The binder covers a face of β-strands, and the loops around it, on a DUF6265 domain-containing protein from Pseudomonadota. The surface mixes aromatic and aliphatic side chains with charges of both signs, and the 78-residue minibinder meets it with an N-terminal loop and three helices. All structures and effects described here come from computation, with no experiment behind them.

Target sequence: MRRTLLTLGLLTAAGVSAAPPAASDLAPLAWLAGCWARDGADAGSGEQWSTPAGGTMFGIGRTVKGGRTVGFEFMQLRRQDDGALAFIAWPGGQDRTAFRAIRISAEEARFENLDNDFPQRVIYRRDGDTRLLARIEGAIGDPGKAVDFPMTRVACDTAPLPR

Starting design: MKKKKIFFRNFYDVLEANIDDDEFLEALFLSLYRQNGGDADAAIESFRNLLEIAKDEELAEKVEKKMERFKEKLEKKQ

Predicted complex (target, then binder):
Amino acid sequence: MRRTLLTLGLLTAAGVSAAPPAASDLAPLAWLAGCWARDGADAGSGEQWSTPAGGTMFGIGRTVKGGRTVGFEFMQLRRQDDGALAFIAWPGGQDRTAFRAIRISAEEARFENLDNDFPQRVIYRRDGDTRLLARIEGAIGDPGKAVDFPMTRVACDTAPLPR
Amino acid sequence: MKKKKIFFRNFYDVLEANIDDDEFLEALFLSLYRQNGGDADAAIESFRNLLEIAKDEELAEKVEKKMERFKEKLEKKQ
């Protein structure tokens, strides 16, 4: 790796890239860990994500309306058997589906499954340490559809530690 | 071989936010129609099943009425 020490004529290129993570390396996604409240939604709506462990991150999504859970989802970030990093989603009442990583950077993770009509893409983008934009996109309908789920980091619910 | 089809991530939110977007809802109907081997009643049942967890009878009724209209439109073309 070259570093620019003296002149404008030599640039240290691209060592910070959206290159695919290593086979077991979820570190570029670790920022997603923690709890996120969905902006403008009923209390309890949002996502929770584990820290990386055992080659996986686990997530849970919930939508609350009028004091009731109206939708939920179990999610995983892990490699599939062919080595591709994937977002695996398992919404309540449905079979699970995998979306393969197409871009992973320090601020954004993009996953895609073009065999689906909607969504075809799942996107997580951070804005600093406290904001998250989750988004789903697809080409169904014209010109296609995107749905945004902006979220704010919150403390996870935990029992107090004993003294 | 059955094509891998969309599971509808955030299904309740997507349908609620787009209840007045008939082009999008018809495209979803046609997707499930194809996944069910060209069975419109099975496609409508799929929407009903996806909404079952929500227990929102008003949304479910609105969605079903739209799907029945899409079914009628489809059958007139045949």

For the first variant, Ile6 to Met in the binder's N-terminal loop, the model predicts essentially unaltered binding. Ile6 only grazes the target's Asp117 and Phe118, and Met grazes Phe118 alone, so this seems a peripheral position. The starting design remains the best so far.

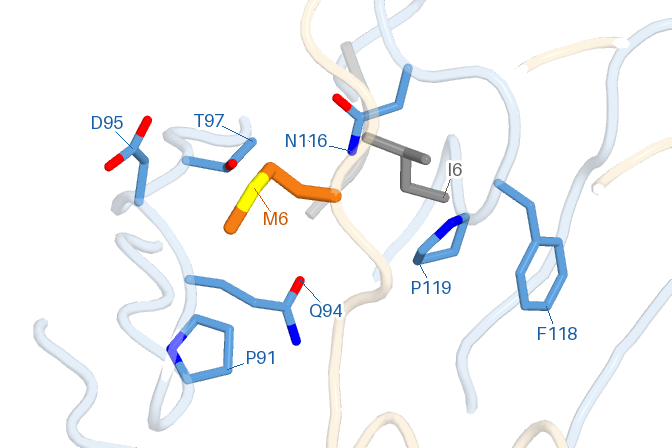
Ile6 to Met near the target's Asn116, Phe118 and Pro119, with the old side chain gray, the new one orange and target residues blue. These views use one predicted model apiece and draw its polar contacts as dashes; only those that persist from model to model count as bonds in the text.

Asp13 to Ser and Asn18 to Gln in helix 1, with Ala54 to Arg in helix 3, appear in the model to impair binding. Ser13 reduces a salt bridge with the target's Arg38 to a hydrogen bond, while Gln18 still hydrogen-bonds to the target's Lys145. Arg54 gives up alanine's backbone hydrogen bond to the target's Arg68 and its packing on Val70. Either loss could be responsible.

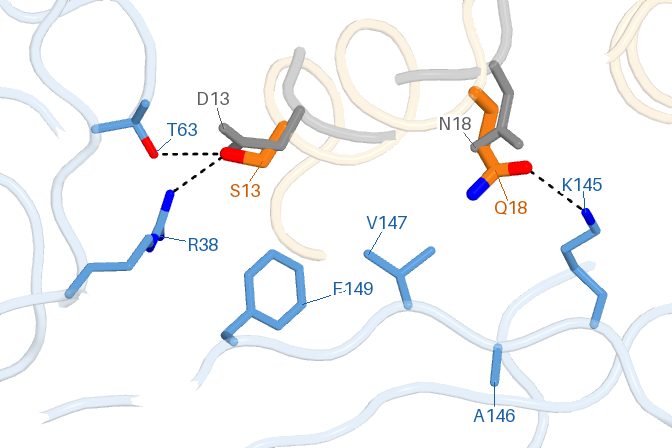
Asp13 to Ser and Asn18 to Gln, with the target's Arg38, Thr63, Lys145 and Val147.

As a result of Tyr12 to Leu in helix 1, much of the predicted affinity is lost. Tyr12 lies against the target's Lys65 and Val70, whereas the leucine variant cannot be placed reliably. A short, branched side chain probably cannot replace the flat ring.

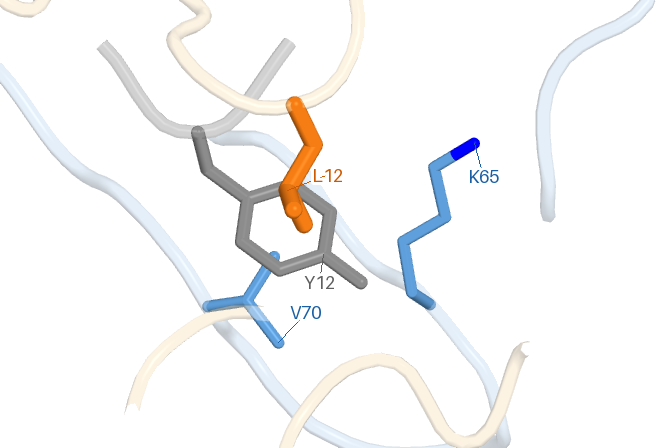
Tyr12 to Leu beside the target's Lys65 and Val70.

Taken alone, Tyr12 to Phe is expected to bind less tightly than the best design so far. The ring stays on the target's Val70 but leaves Lys65. Only the hydroxyl has been removed, which suggests that it matters too.

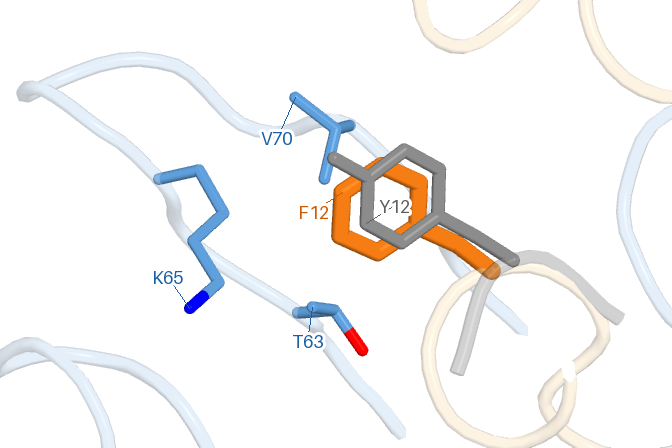
Tyr12 to Phe, with the target's Thr63, Lys65 and Val70.

The prediction for Lys55 to Tyr, in the loop after helix 3, is severely impaired binding. Lys55 rests on the target's Arg68 and hydrogen-bonds to it through the backbone. Tyrosine yields no dependable model of the complex, perhaps because a bulky ring fits this loop poorly.

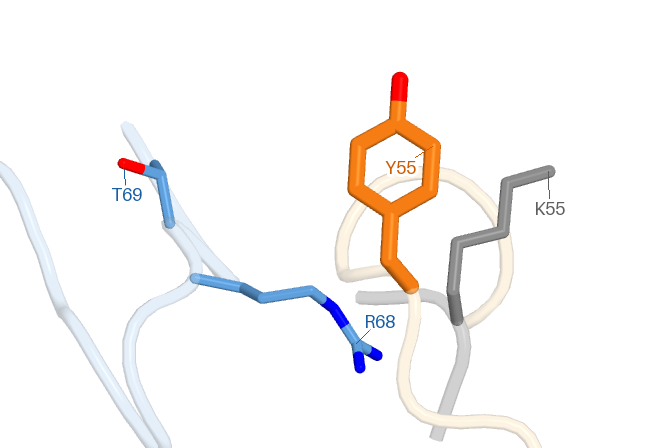
Lys55 to Tyr near the target's Arg68 and Thr69.

Asn10 to Asp in the N-terminal loop, Glu16 to Arg in helix 1 and Phe24 to Val in helix 2 together appear to weaken modelled binding badly. The complex is too uncertain to read, but each mutation has a plausible cost. Asp10 brings charge to the target's Phe149, Arg16 puts like charges where there was a salt bridge to the target's Lys65, and Val24 removes a ring from the target's Phe118, Ile140 and Lys145.

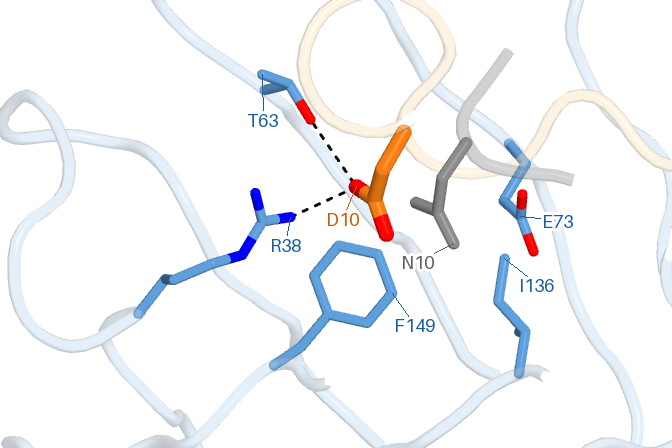
Asn10 to Asp, with the target's Glu73, Ile136 and Phe149.

With Phe8 to Leu and Asn10 to Thr in the loop, plus Asn18 to Gln, predicted affinity drops steeply. The original residues supply, respectively, a backbone hydrogen bond to the target's Gln94, packing on Phe149 and a hydrogen bond to Lys145. No trustworthy arrangement emerges for the variant, so the cause stays open.

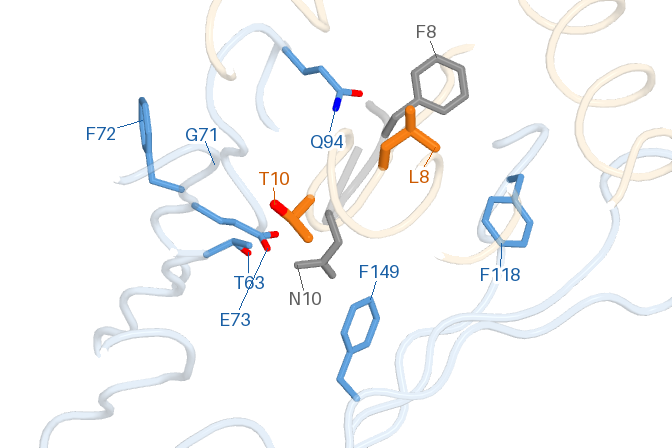
Phe8 to Leu and Asn10 to Thr, with the target's Gln94, Phe118 and Phe149.

A variant combining Arg9 to Glu in the loop, Asp13 to Glu in helix 1 and Ala27 to Gln in helix 2 is expected to bind far less tightly. Arg9 pairs with the target's Glu47 and Glu73, so reversing its charge should be repulsive. Lengthening Asp13 at the target's Arg38, or Ala27 at its Ile140, may also hurt, and without a reliable placement these effects cannot be separated.

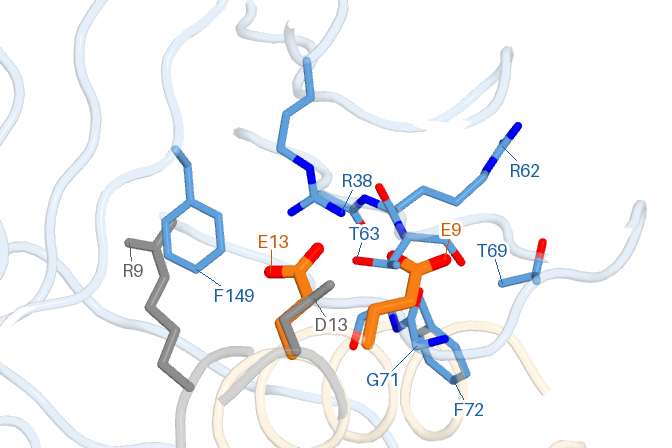
Arg9 to Glu and Asp13 to Glu, laid onto the earlier design's pose, with the target's Arg38, Thr63 and Phe149.

For Phe7 to Val in the loop, Asn18 to Trp in helix 1 and Gln35 to Lys in helix 2, the model predicts improved binding. Val7 keeps the target's Pro91 and Thr97, releases Ala89 and Phe99, and adds a backbone hydrogen bond to Asn116. The binder's Arg9 now reaches that same Phe99 and retains its salt bridge to the target's Glu73, though it loses Glu47 and Tyr124. Trp18 trades a hydrogen bond for packing across the target's Lys145 and Val147, a natural use of a broad ring. Position 35 has no stable contact before or after. The credit cannot be divided, and all three mutations go forward in the new best design so far.

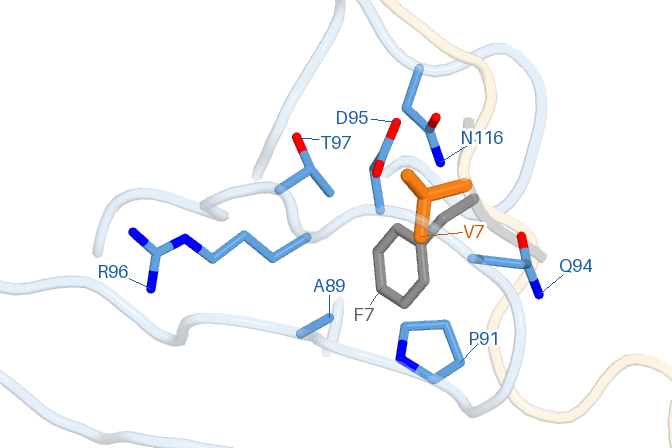
Phe7 to Val, with the target's Ala89, Pro91, Thr97 and Asn116.

Ile6 to Met, Ala54 to Pro and Lys55 to His appear in the calculation to impair binding. Met6 sits on the target's Asp117 just as Ile6 does. Pro54, which has no amide hydrogen, loses the backbone bond to the target's Arg68 and only skims Val70, while His55 comes off Arg68. The end of helix 3 is the likelier source of the loss.

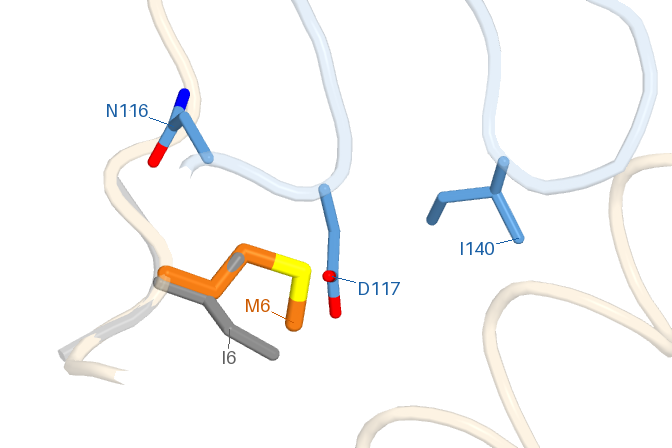
Ile6 to Met beside the target's Asn116, Asp117 and Ile140.

When Tyr12 to Phe is made on this newer background, a great deal of predicted affinity is lost. The ring keeps both the target's Lys65 and Val70 this time, although the binder's Asp13 stops packing on the target's Thr63. These contacts hardly explain so large a drop, but tyrosine is again preferred.

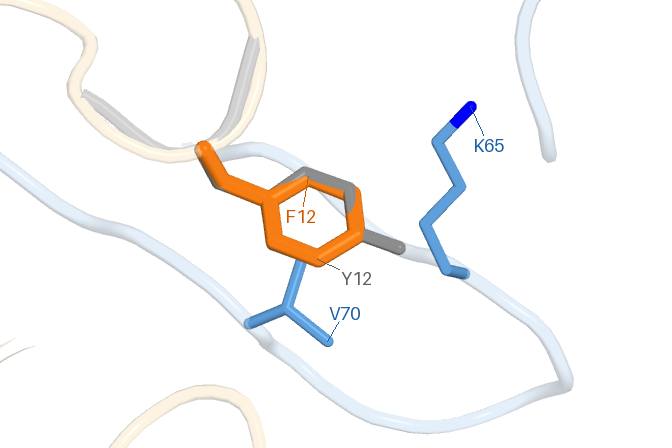
Tyr12 to Phe against the target's Lys65 and Val70.

Taken together, Val7 to Gln, Arg9 to Tyr and Asp13 to Arg are expected to bind much less tightly than the best design so far. Gln7 hydrogen-bonds to the target's Thr97 but loses Pro91 and Asn116. Tyr9 packs among the target's Met75, Phe87 and Ile136 but forfeits the Glu73 salt bridge. Arg13 pairs with the target's Glu47 while crowding the like charge of Arg38. The new contacts seem poor compensation for the original charge pairs.

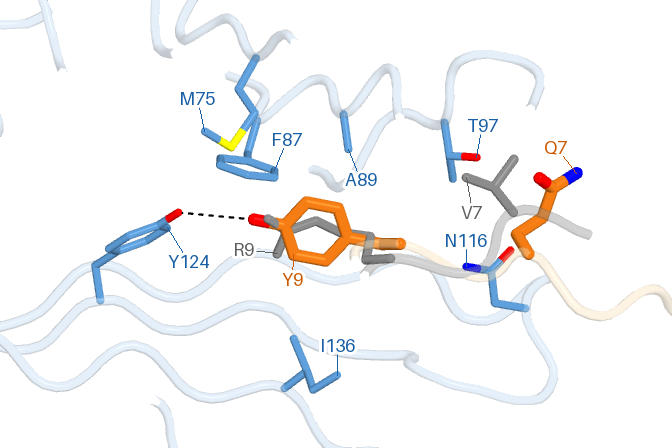
Arg9 to Tyr and Val7 to Gln, with the target's Met75, Phe87, Thr97 and Ile136.

The computed result for Asp21 to Glu, in the loop before helix 2, with Ile53 to Leu and Ala54 to Leu in helix 3, is impaired binding. Glu21 preserves the salt bridge to the target's Lys145. Leu53 shifts from the target's Phe72 and Gly92 to Gly93, and Leu54 loses the Arg68 hydrogen bond and most of its hold on Val70. Helix 3 probably seats less well.

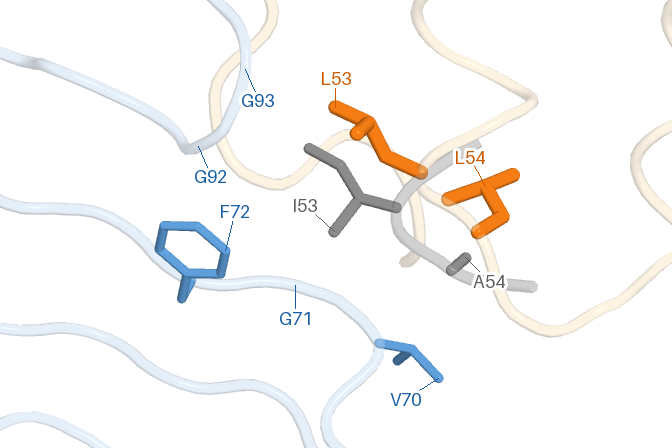
Ile53 to Leu and Ala54 to Leu, with the target's Val70, Phe72, Gly92 and Gly93.

Phe8 to Gln and Asn10 to Pro in the loop, with Leu28 to His in helix 2, appear to damage modelled binding heavily. Gln8 keeps the backbone bond to the target's Gln94, and position 28 only brushes the target's Phe118 either way. Pro10 stays on the target's Phe149 but leaves Ile136. Proline may strain the loop, though the contacts change too little to settle that.

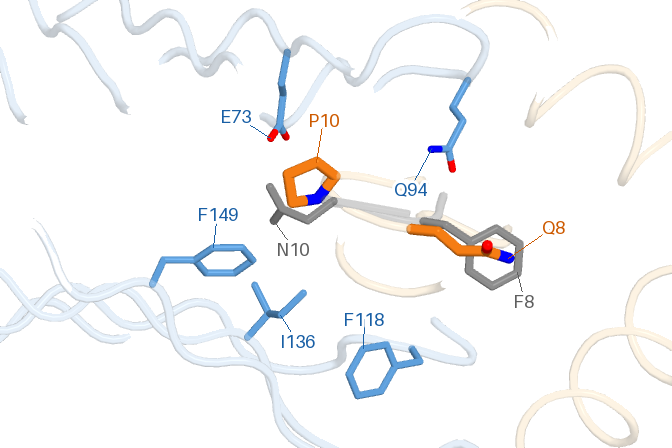
Phe8 to Gln and Asn10 to Pro, with the target's Gln94, Ile136 and Phe149.

With Lys55 to Ala, predicted affinity is neither appreciably gained nor lost. Packing on the target's Arg68 fades to a light touch, so the lysine side chain seems dispensable, even though tyrosine is poorly tolerated here. The best design so far keeps Lys55.

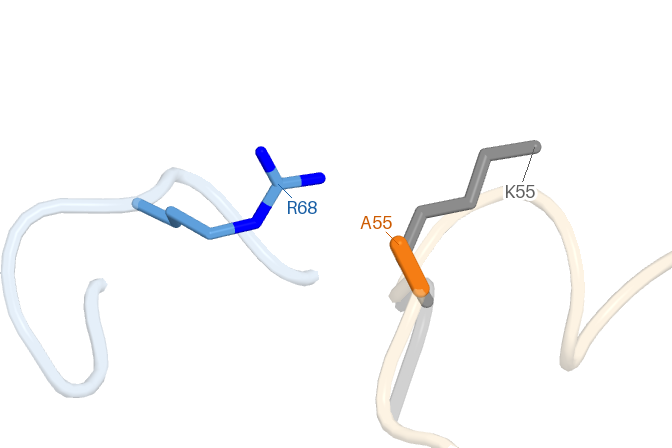
Lys55 to Ala beside the target's Arg68.

On its own, Phe8 to Met is expected to bind more tightly than the best design so far. The backbone bond to the target's Gln94 is unchanged, and the differences lie elsewhere. The binder's Leu28 and Lys35 engage the target's Asp117 through packing and a salt bridge, while some packing by Arg9, Asp13 and Ser31 is lost. That bridge also forms in variants that fare worse, so it cannot be the whole explanation. Flexible methionine may simply let the loop settle better. Met8 is carried forward.

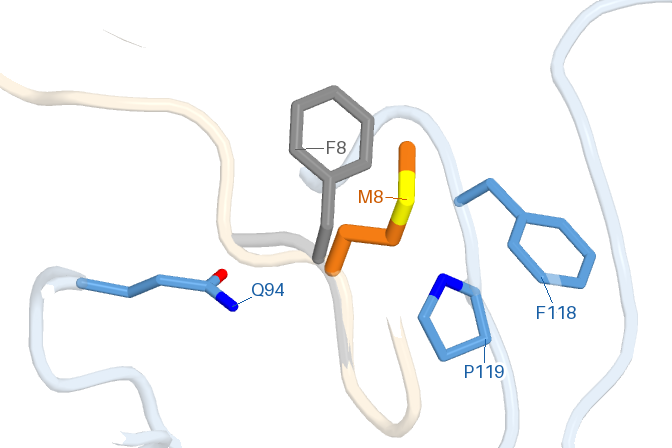
Phe8 to Met, with the target's Gln94, Phe118 and Pro119.

For Asp56 to Met, in the loop after helix 3, the model predicts greatly impaired binding. Asp56 just grazes the target's Arg68, and Met56 just grazes Val70. Neither contact accounts for the loss, although the negative charge may help near that arginine or stabilize the binder's own loop.

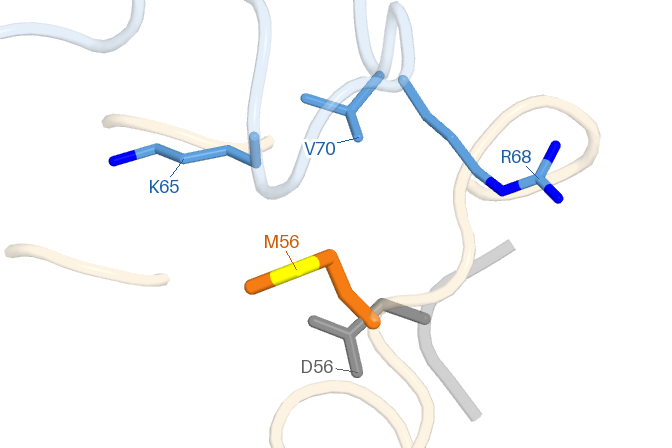
Asp56 to Met, with the target's Lys65, Arg68 and Val70.

The best design overall carries Phe7 to Val, Phe8 to Met, Asn18 to Trp and Gln35 to Lys. It is predicted to bind far better than the starting design, with a confidently modelled interface.

Final design: MKKKKIVMRNFYDVLEAWIDDDEFLEALFLSLYRKNGGDADAAIESFRNLLEIAKDEELAEKVEKKMERFKEKLEKKQ

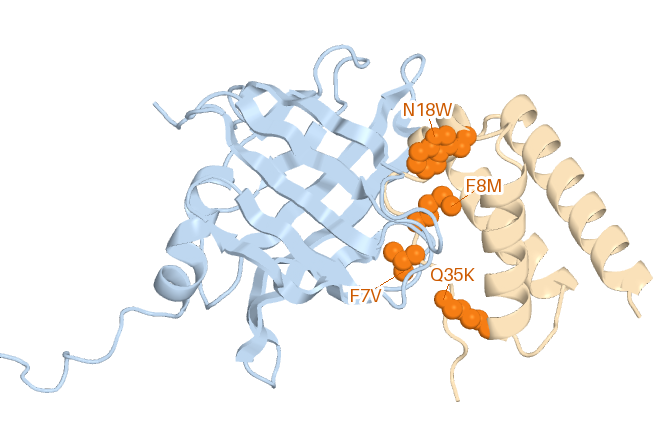
The whole final complex, target pale blue and binder pale orange, with side chains that differ from the start as orange spheres.

For this target, the predictions favor a binder that matches its charges: Arg9 against the target's Glu73, Asp13 against Arg38, and Glu16 and Asp21 against Lys65 and Lys145. They favor rings on the exposed nonpolar patches, with Tyr12 over the target's Lys65 and Val70, and Trp18 and Phe24 around its Phe118 and Lys145. The binder's N-terminal loop does best with compact Val7, flexible Met8 and neutral Asn10, while in helix 3, Ile53 and a small Ala54 suit the target's Phe72, Val70 and Arg68. Most of these preferences rest on combined mutations and are tentative. The single mutations give the firmest guidance, which is to keep Tyr12 and Asp56, prefer Met to Phe at position 8, and avoid Tyr at 55, whereas Met6 and Ala55 are tolerated. The combinations further argue against charge reversals at 9, 13 and 16, and against proline or a larger side chain at 54.